Q: What are the two sequences?

A: The target, a bacteriophage protein from Mycobacteriaceae, possibly just one domain: MSKDHWWWNIPEFVQAQQNERFRAWVETLSLGLELSTVNFHDIIPDLPPHDIFSDEAILIAEKAFLNRFESRQDMDDNWDVAVKFLKYLGQAYVEKLECRWVWQPIVNKYWETEGPAIEFPWPTNMLLALNPILNSAVRRRSGSDWLFVFRNNREDYDAWKAQGSPKSWDWP

The starting design, a 67-residue minibinder: MEFISDDALFEILSSYGIDEEDIKSAFGSIQQSSDELDESIVRSILRFLVRNNVVSEEIVESILRRL

Co-folded model of the target and the binder:
Amino acid sequence: MSKDHWWWNIPEFVQAQQNERFRAWVETLSLGLELSTVNFHDIIPDLPPHDIFSDEAILIAEKAFLNRFESRQDMDDNWDVAVKFLKYLGQAYVEKLECRWVWQPIVNKYWETEGPAIEFPWPTNMLLALNPILNSAVRRRSGSDWLFVFRNNREDYDAWKAQGSPKSWDWP
Amino acid sequence: MEFISDDALFEILSSYGIDEEDIKSAFGSIQQSSDELDESIVRSILRFLVRNNVVSEEIVESILRRL
């Protein structure tokens, strides 16, 4: 039988999904997208109108992000803007790879920041924390970190779909 | 060596110039039952670093030879 992702065995993680901040995050993002009160073109004006989460779109989005922020300190000082890019990137996973938002609590020396993360629908031991991805991208400034990571995960998604979306994963 | 401590692996990864925040993210993304890491966990951490564009496959091969 497929195993639940290992984070679901952590009581603090299970309780974090009922956290009022997380519920507000999911509700306002979902409603905002439906009502067009969340519009990624406001911060990423060059997004292709036919597919705002295409591979080309993700490259454009990271470029806009790197143009907006010089450093992690700049992001921290301007989190009201930076969080919009985080929402964009996470929503790309939700819309293209059937992922879902989860809330990551502070539970050990490696989970140091409370906040949103992305859970893949396929069996994996990897939980995708978004804040570190933004921090790493602004530090390395490669311009292609977001798409590189996204393509690797899409490869796993495609393999999972090709096998009929099994609840257990026999393939490495 | 059958096991390596998380602190020892952290030091090795840091010695390759890998940013500490990226190392912490990799450790936090992989299930760990103790401070002692078996080969399977070590390989998962290194795979995470490659998949997130933190290191190249060549660097991973170098690290594995050192272990």
């Amino acid at each position: 039988m497929s195993k639940d992702h290992w984070w679901w065995n952590i009581p603090e993680f299970v309780q974090a999904q009922q956290n009022e901040r997380f519920r507000a995050w999911v509700e306002t993002l979902s409603l905002g997208l439906e009502l067009s009160t969340v519009n990624f073109h406001d911060i990423i004006p060059d997004l292709p109108p036919h597919d705002i989460f295409s591979d080309e779109a993700i490259l454009i989005a990271e470029k806009a992000f790197l143009n907006r922020f010089e450093s992690r300190q700049d992001m921290d000082d301007n989190w009201d803007v930076a969080v919009k890019f985080l929402k964009y990137l996470g929503q790309a996973y939700v819309e293209k790879l059937e992922c879902r938002w989860v809330w990551q609590p502070i539970v050990n020396k490696y989970w140091e920041t409370e906040g949103p993360a992305i859970e893949f629908p396929w069996p994996t031991n990897m939980l995708l924390a978004l804040n570190p991805i933004l921090n790493s991208a602004v530090r390395r400034r490669s311009g292609s970190d977001w798409l590189f990571v996204f393509r690797n995960n899409r490869e796993d998604y495609d393999a999972w779909k090709a096998q009929g979306s099994p609840k257990s994963w026999d393939w490495p | 060596m059958e096991f390596i401590s998380d602190d020892a692996l952290f030091e090795i990864l840091s010695s390759y110039g890998i940013d500490e925040e990226d190392i912490k993210s990799a450790f936090g993304s992989i299930q760990q039952s103790s401070d002692e890491l078996d080969e399977s966990i070590v390989r998962s951490i290194l795979r995470f670093l490659v998949r997130n564009n933190v290191v190249s496959e060549e660097i991973v091969e170098s690290i594995l030879r050192r272990l």

Q: What is the site like?

A: The target offers aromatic and nonpolar side chains, including W6, Y110, W111, M126 and P132, alongside charged ones such as K109, R139, R140 and D156. The binder meets them mainly through its second and third helices and neighbouring loops. All structures and binding changes here are computed by a model, not measured.

Q: The first trial makes F27L and G28A in helix 2. F27 rests against target Y110, and G28's backbone hydrogen-bonds to target W111. What happens?

A: It ranks worse than its parent, the best design so far. Both new side chains touch Y110 and the backbone bond survives, so the contacts offer no clear explanation.

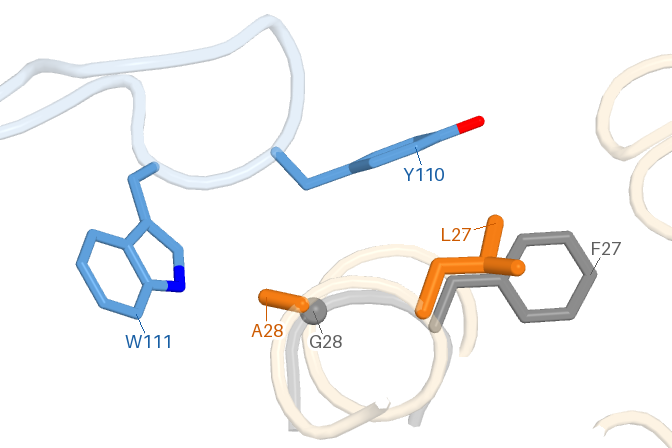
F27L and G28A beside target Y110 and W111, with old side chains gray, new ones orange and target residues blue. These views use one predicted model apiece and draw its polar contacts as dashes; the text counts only contacts that most of the models share.

Q: What about D19G with F48D? Loop residue D19 forms a salt bridge with target R139, while F48 in helix 3 lies against target M126.

A: A predicted loss, and the binder cannot be placed reliably. Removing a charge pair and putting a carboxylate beside methionine could each be costly.

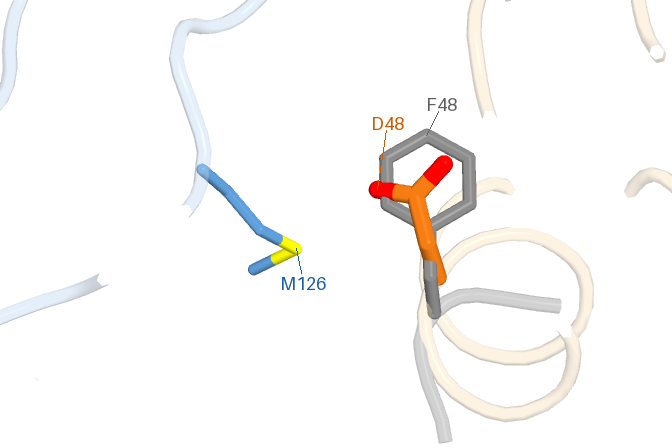
F48D with target M126.

Q: Next come S29L and R47N. S29 hydrogen-bonds to the backbone of target L127; R47 only grazes target D156.

A: The modelled interface deteriorates, leaving the pose uncertain. Leucine lacks serine's hydroxyl and needs more room, which may matter so near the target backbone, though R47N could contribute.

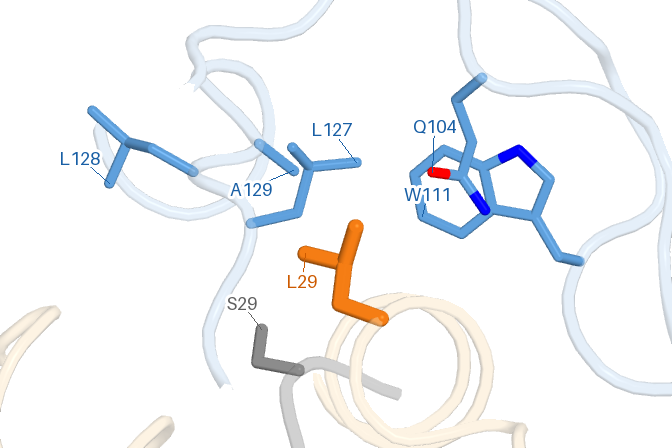
S29L among target W111, L127 and L128.

Q: And I30E with F48L? I30 in helix 2 touches target N125, and F48 covers target M126.

A: This ranks worse, with no dependable placement. Glutamate may be poorly suited to a partly buried position, and leucine may not replace phenylalanine's broad face.

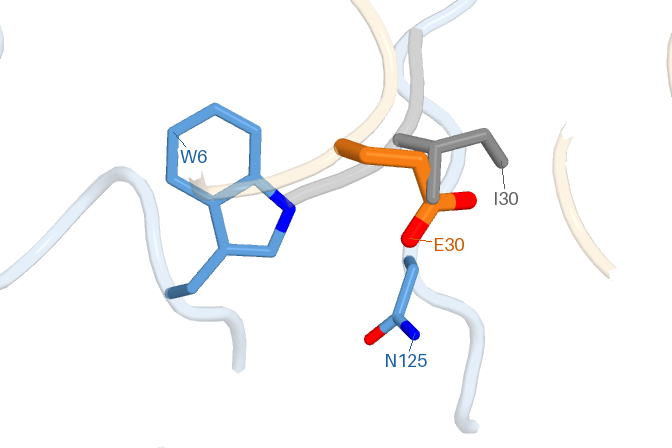
I30E near target W6 and N125.

Q: D19Q and R47A replace the bridge to target R139 and the faint contact with target D156. How do they fare?

A: The result is a predicted loss, without a trustworthy pose. Both variants that neutralize D19 rank worse, suggesting its charge matters, but neither changes it alone.

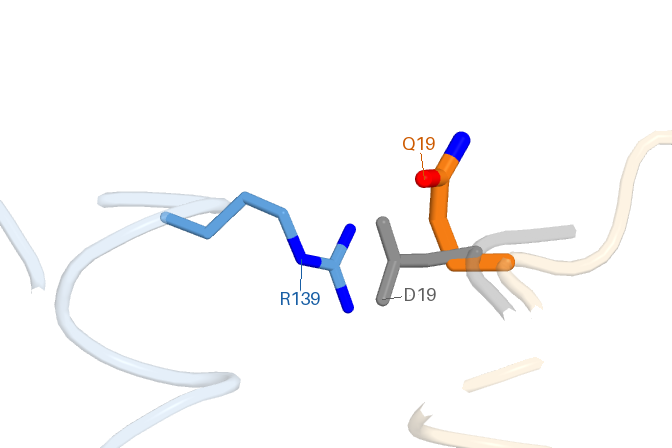
D19Q with target R139.

Q: Now S25A joins G28A in helix 2. S25 sits against target P132, and G28 makes the backbone bond to target W111.

A: The modelled interface improves, and this becomes the parent. A25 stays against P132, while A28 keeps the bond and touches target Y110, although binder K24 loses its bridge to target E112. Alanine favors helices and suits nonpolar rings, which may explain the gain. It also casts suspicion on F27L in the first trial.

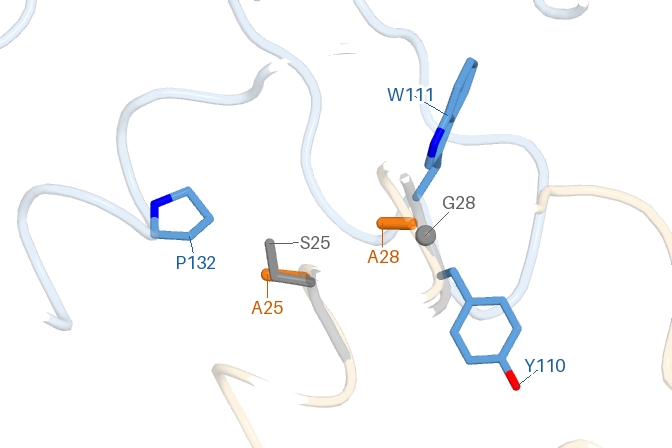
S25A and G28A with target Y110, W111 and P132.

Q: What of D6E and R51L? D6 in helix 1 bridges to target K109 and hydrogen-bonds to Y110. R51 in helix 3 bonds to target N152 and N153 and pairs with D156.

A: A large predicted loss. E6 keeps the bridge but loses the hydrogen bond. L51 touches target M126 and N152, retaining only its backbone bond. Binder R47 takes up D156, apparently too little to replace arginine's polar network.

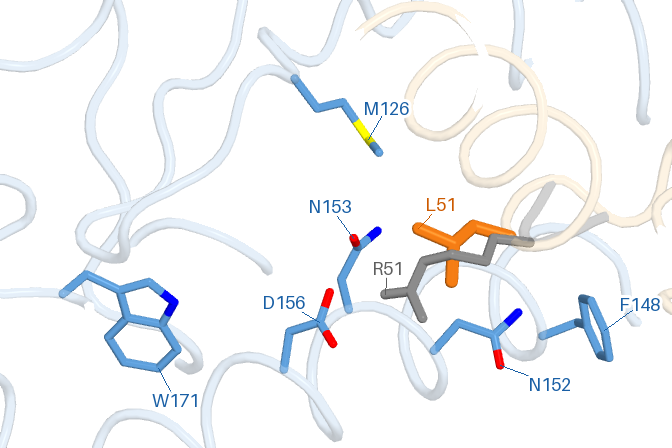
R51L with target M126, N152, N153 and D156.

Q: Then A25P with N53D? A25 touches target P132; loop residue N53 hydrogen-bonds to target D145 and R140 and leans on F148.

A: The variant ranks far worse, and its position is unresolved. Proline can disrupt a helix, and aspartate would face the like-charged D145; either could be responsible.

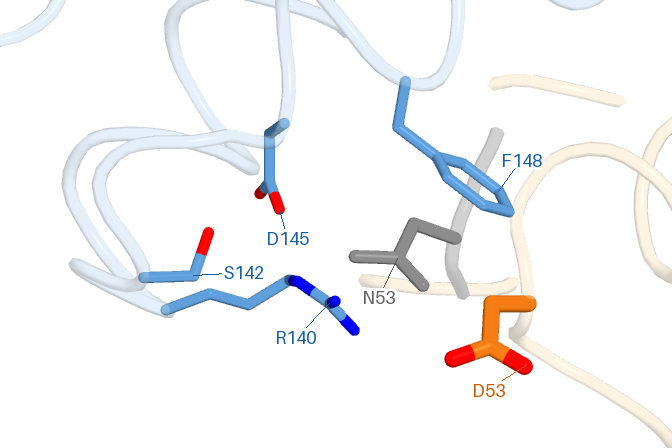
N53D among target R140, S142, D145 and F148.

Q: S40E and N52H both lie in helix 3. S40 has no lasting target contact, and N52 touches target V149.

A: They bring a predicted gain and are carried forward. E40 hydrogen-bonds to target S2, H52 spans target I133 and V149, and binder Q31 now meets target Y110. The longer acid and broader ring plausibly extend the interface.

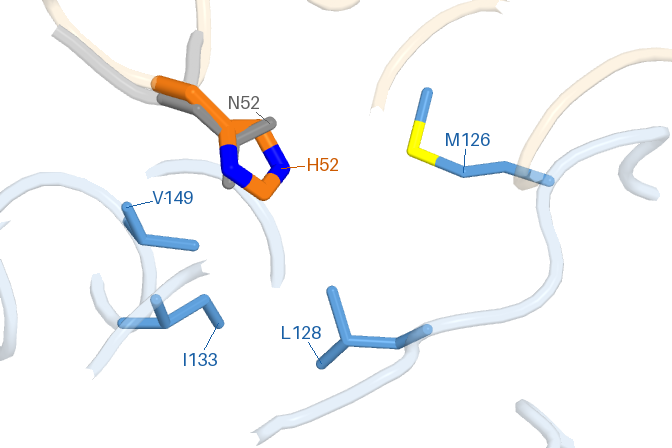
N52H with target M126, L128, I133 and V149.

Q: What do D6S and R51K do? D6 engages target K109 and Y110, and R51 engages target N152, N153 and D156.

A: The modelled interface deteriorates sharply. S6 hardly reaches its partners, though binder D7 picks up K109. K51 keeps the D156 bridge but loses the side-chain bonds to N152 and N153. Positive charge alone may not replace arginine's branched hydrogen-bonding group, although D6S shares the suspicion.

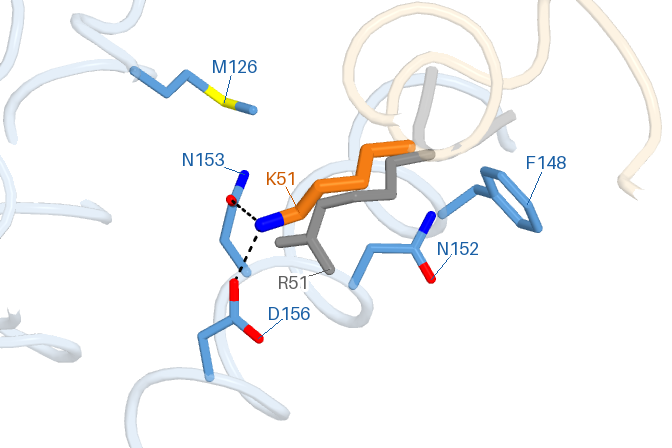
R51K with target M126, N152, N153 and D156.

Q: Consider E21D with E40S. In this parent, E21 of helix 2 only brushes target R72 and R139, while E40 bonds to target S2.

A: The ranking is essentially unchanged, so the parent stays. D21 bridges to R72, and S40 lets go of S2. These may cancel, or H52 may have supplied most of the earlier gain.

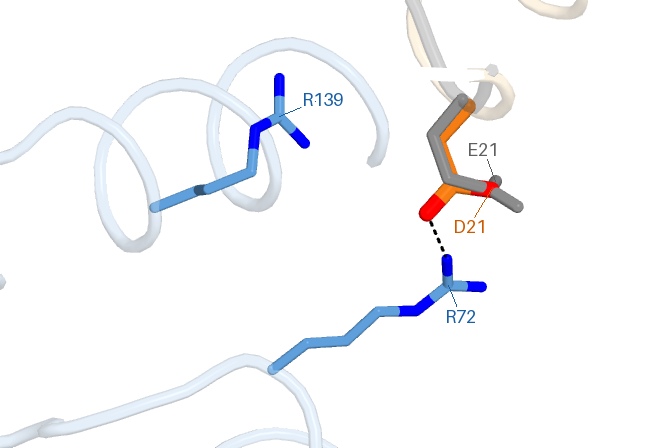
E21D with target R72 and R139.

Q: And the loop substitutions Q31E and D38G? Q31 rests on target Y110; D38 has no consistent target partner.

A: They rank far worse, with no convincing pose. A charge in aromatic surroundings may be unfavorable, or glycine may loosen the loop.

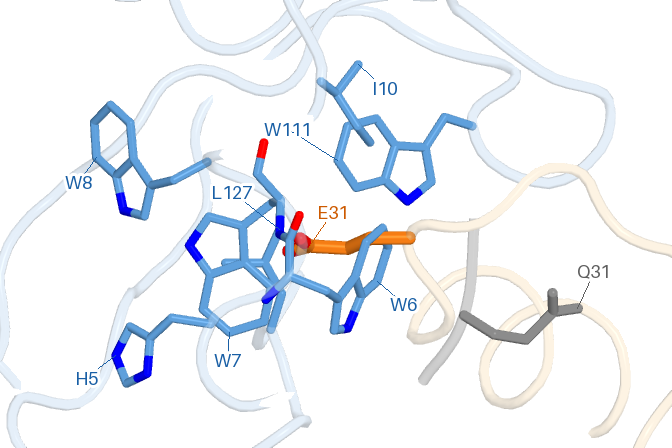
Q31E, overlaid on the parent's pose, near target W6, W7, W111 and L127.

Q: Next are I30V and S33F. I30 touches target M126 and bonds through its backbone to target W6; loop residue S33 skims target N108.

A: This ranks better and becomes the parent. F33 nestles among target W6, I10, V107, N108, Y110 and W111, while V30 touches target N125 and M126. Binder S34 gains a backbone bond to Y110, and K24 regains target E112. Filling that aromatic hollow seems the likeliest reason, though I30V may help.

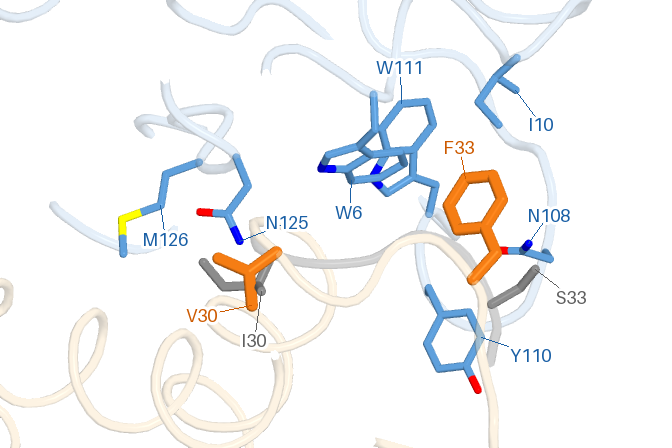
S33F and I30V with target W6, I10, Y110, W111, N125 and M126.

Q: How about Q31W with H52M? Q31 touches target Y110, and H52 lies across target I133 and V149, its backbone bonded to R140.

A: A large predicted loss. W31 reaches target W6, W7, F13, P105, V107 and L127, but the binder shifts, breaking the bonds from its D6 to Y110 and its A28 to target W111. M52 loses V149. Tryptophan's bulk may gain local contact at the expense of the overall fit.

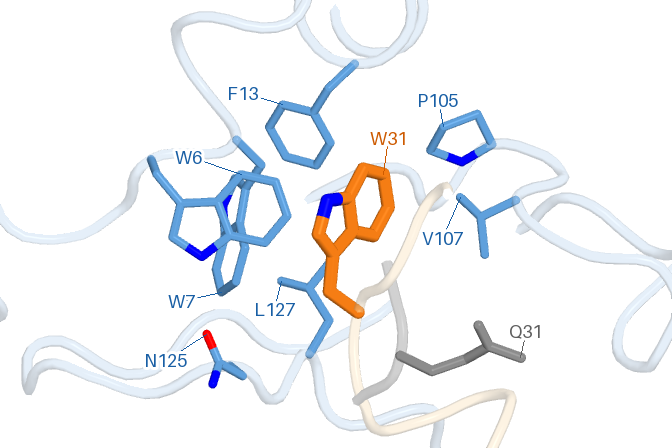
Q31W, with the parent overlaid on the variant's pose, among target W6, W7, F13, V107 and L127.

Q: What follows from D22L and D35S? D22 in helix 2 hydrogen-bonds to target S136 and bridges to R139 and R140; loop residue D35 scarcely contacts target Y110.

A: The modelled interface deteriorates badly. L22 touches target P132 and S136 without those polar bonds, and binder S29 loses its backbone pairing with target L127. S35 remains marginal, so leaving the arginines without D22 is the likelier cause.

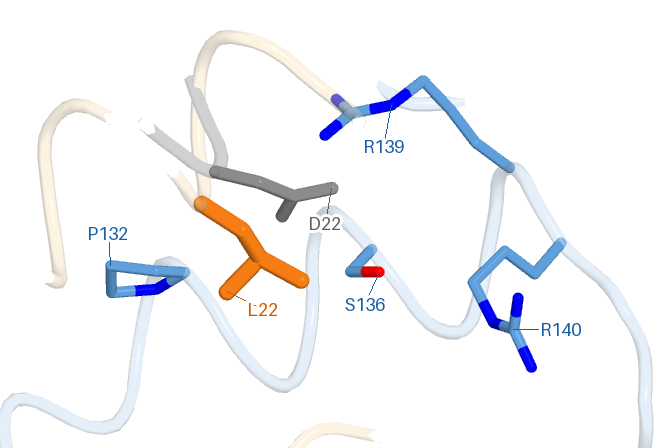
D22L with target P132, S136, R139 and R140.

Q: And D22K with V30A? D22 pairs with those same arginines, while V30 rests against target N125 and M126.

A: It ranks far worse, and no reliable pose emerges. Lysine would put positive charge beside the arginines, consistent with a need for an acid there, while alanine may leave a gap.

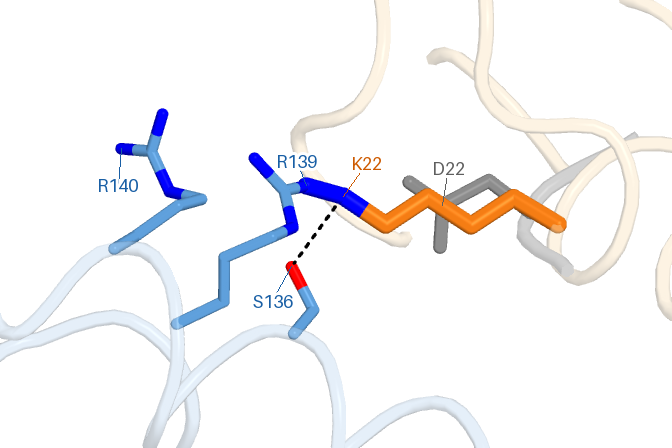
D22K with target S136, R139 and R140.

Q: What about Q32M and V54D, both in loops? Q32 lies against target S2 and W6; V54 lightly touches target R140.

A: A predicted loss. The binder shifts, M32 only grazes target V107 and N108, and D54 meets target F148 instead of pairing with R140. Binder D22 and A28 lose their hydrogen bonds to target S136 and W111, so the displacement may explain the result.

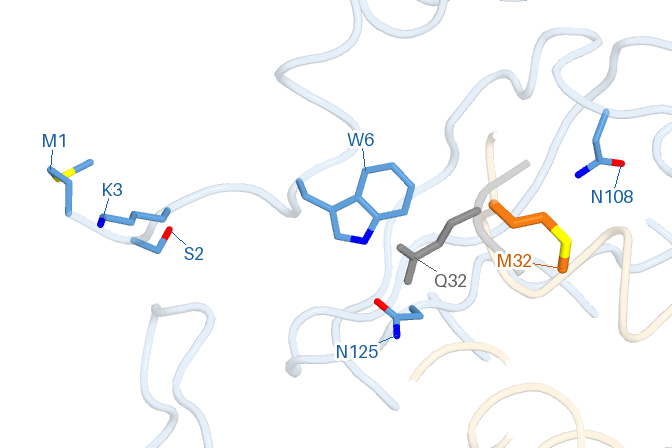
Q32M near target S2, W6, N108 and N125.

Q: Which design is best overall?

A: The one carrying S25A, G28A, I30V, S33F, S40E and N52H. It ranks far better than the start, with a confidently predicted interface: MEFISDDALFEILSSYGIDEEDIKAAFASVQQFSDELDEEIVRSILRFLVRHNVVSEEIVESILRRL

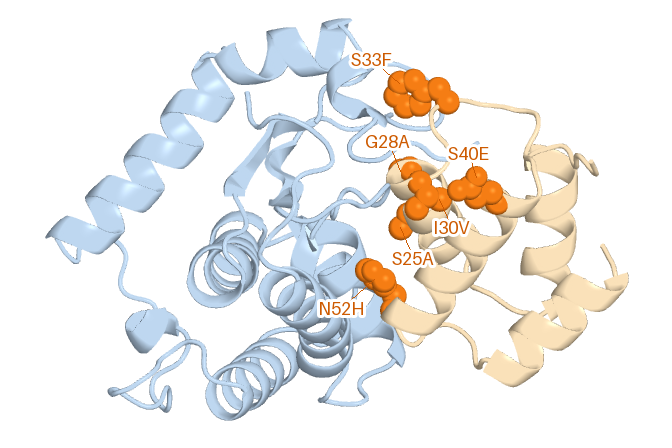
The final complex, target pale blue and binder pale orange, with side chains that differ from the start as orange spheres.

Q: What does this target want from a binder?

A: Substitutions came in pairs, so individual roles are inferred. The predictions favor phenylalanine at binder position 33, among target W6, Y110 and W111; alanines at 25 and 28; valine at 30 and phenylalanine at 48 against target M126; and histidine at 52 over target I133 and V149.

Around these, they favor keeping the polar partners: aspartates at 19 and 22 for the target's arginines, aspartate at 6 for target K109, serine at 29 for target L127's backbone, arginine at 51 for target N152, N153 and D156, and asparagine at 53 for target D145. Positions 21 and 40 appear more tolerant.

They disfavor removing or reversing those charges, adding acids at 30, 31, 48 or 53, proline within helix 2, and bulk at 31 that displaces the binder.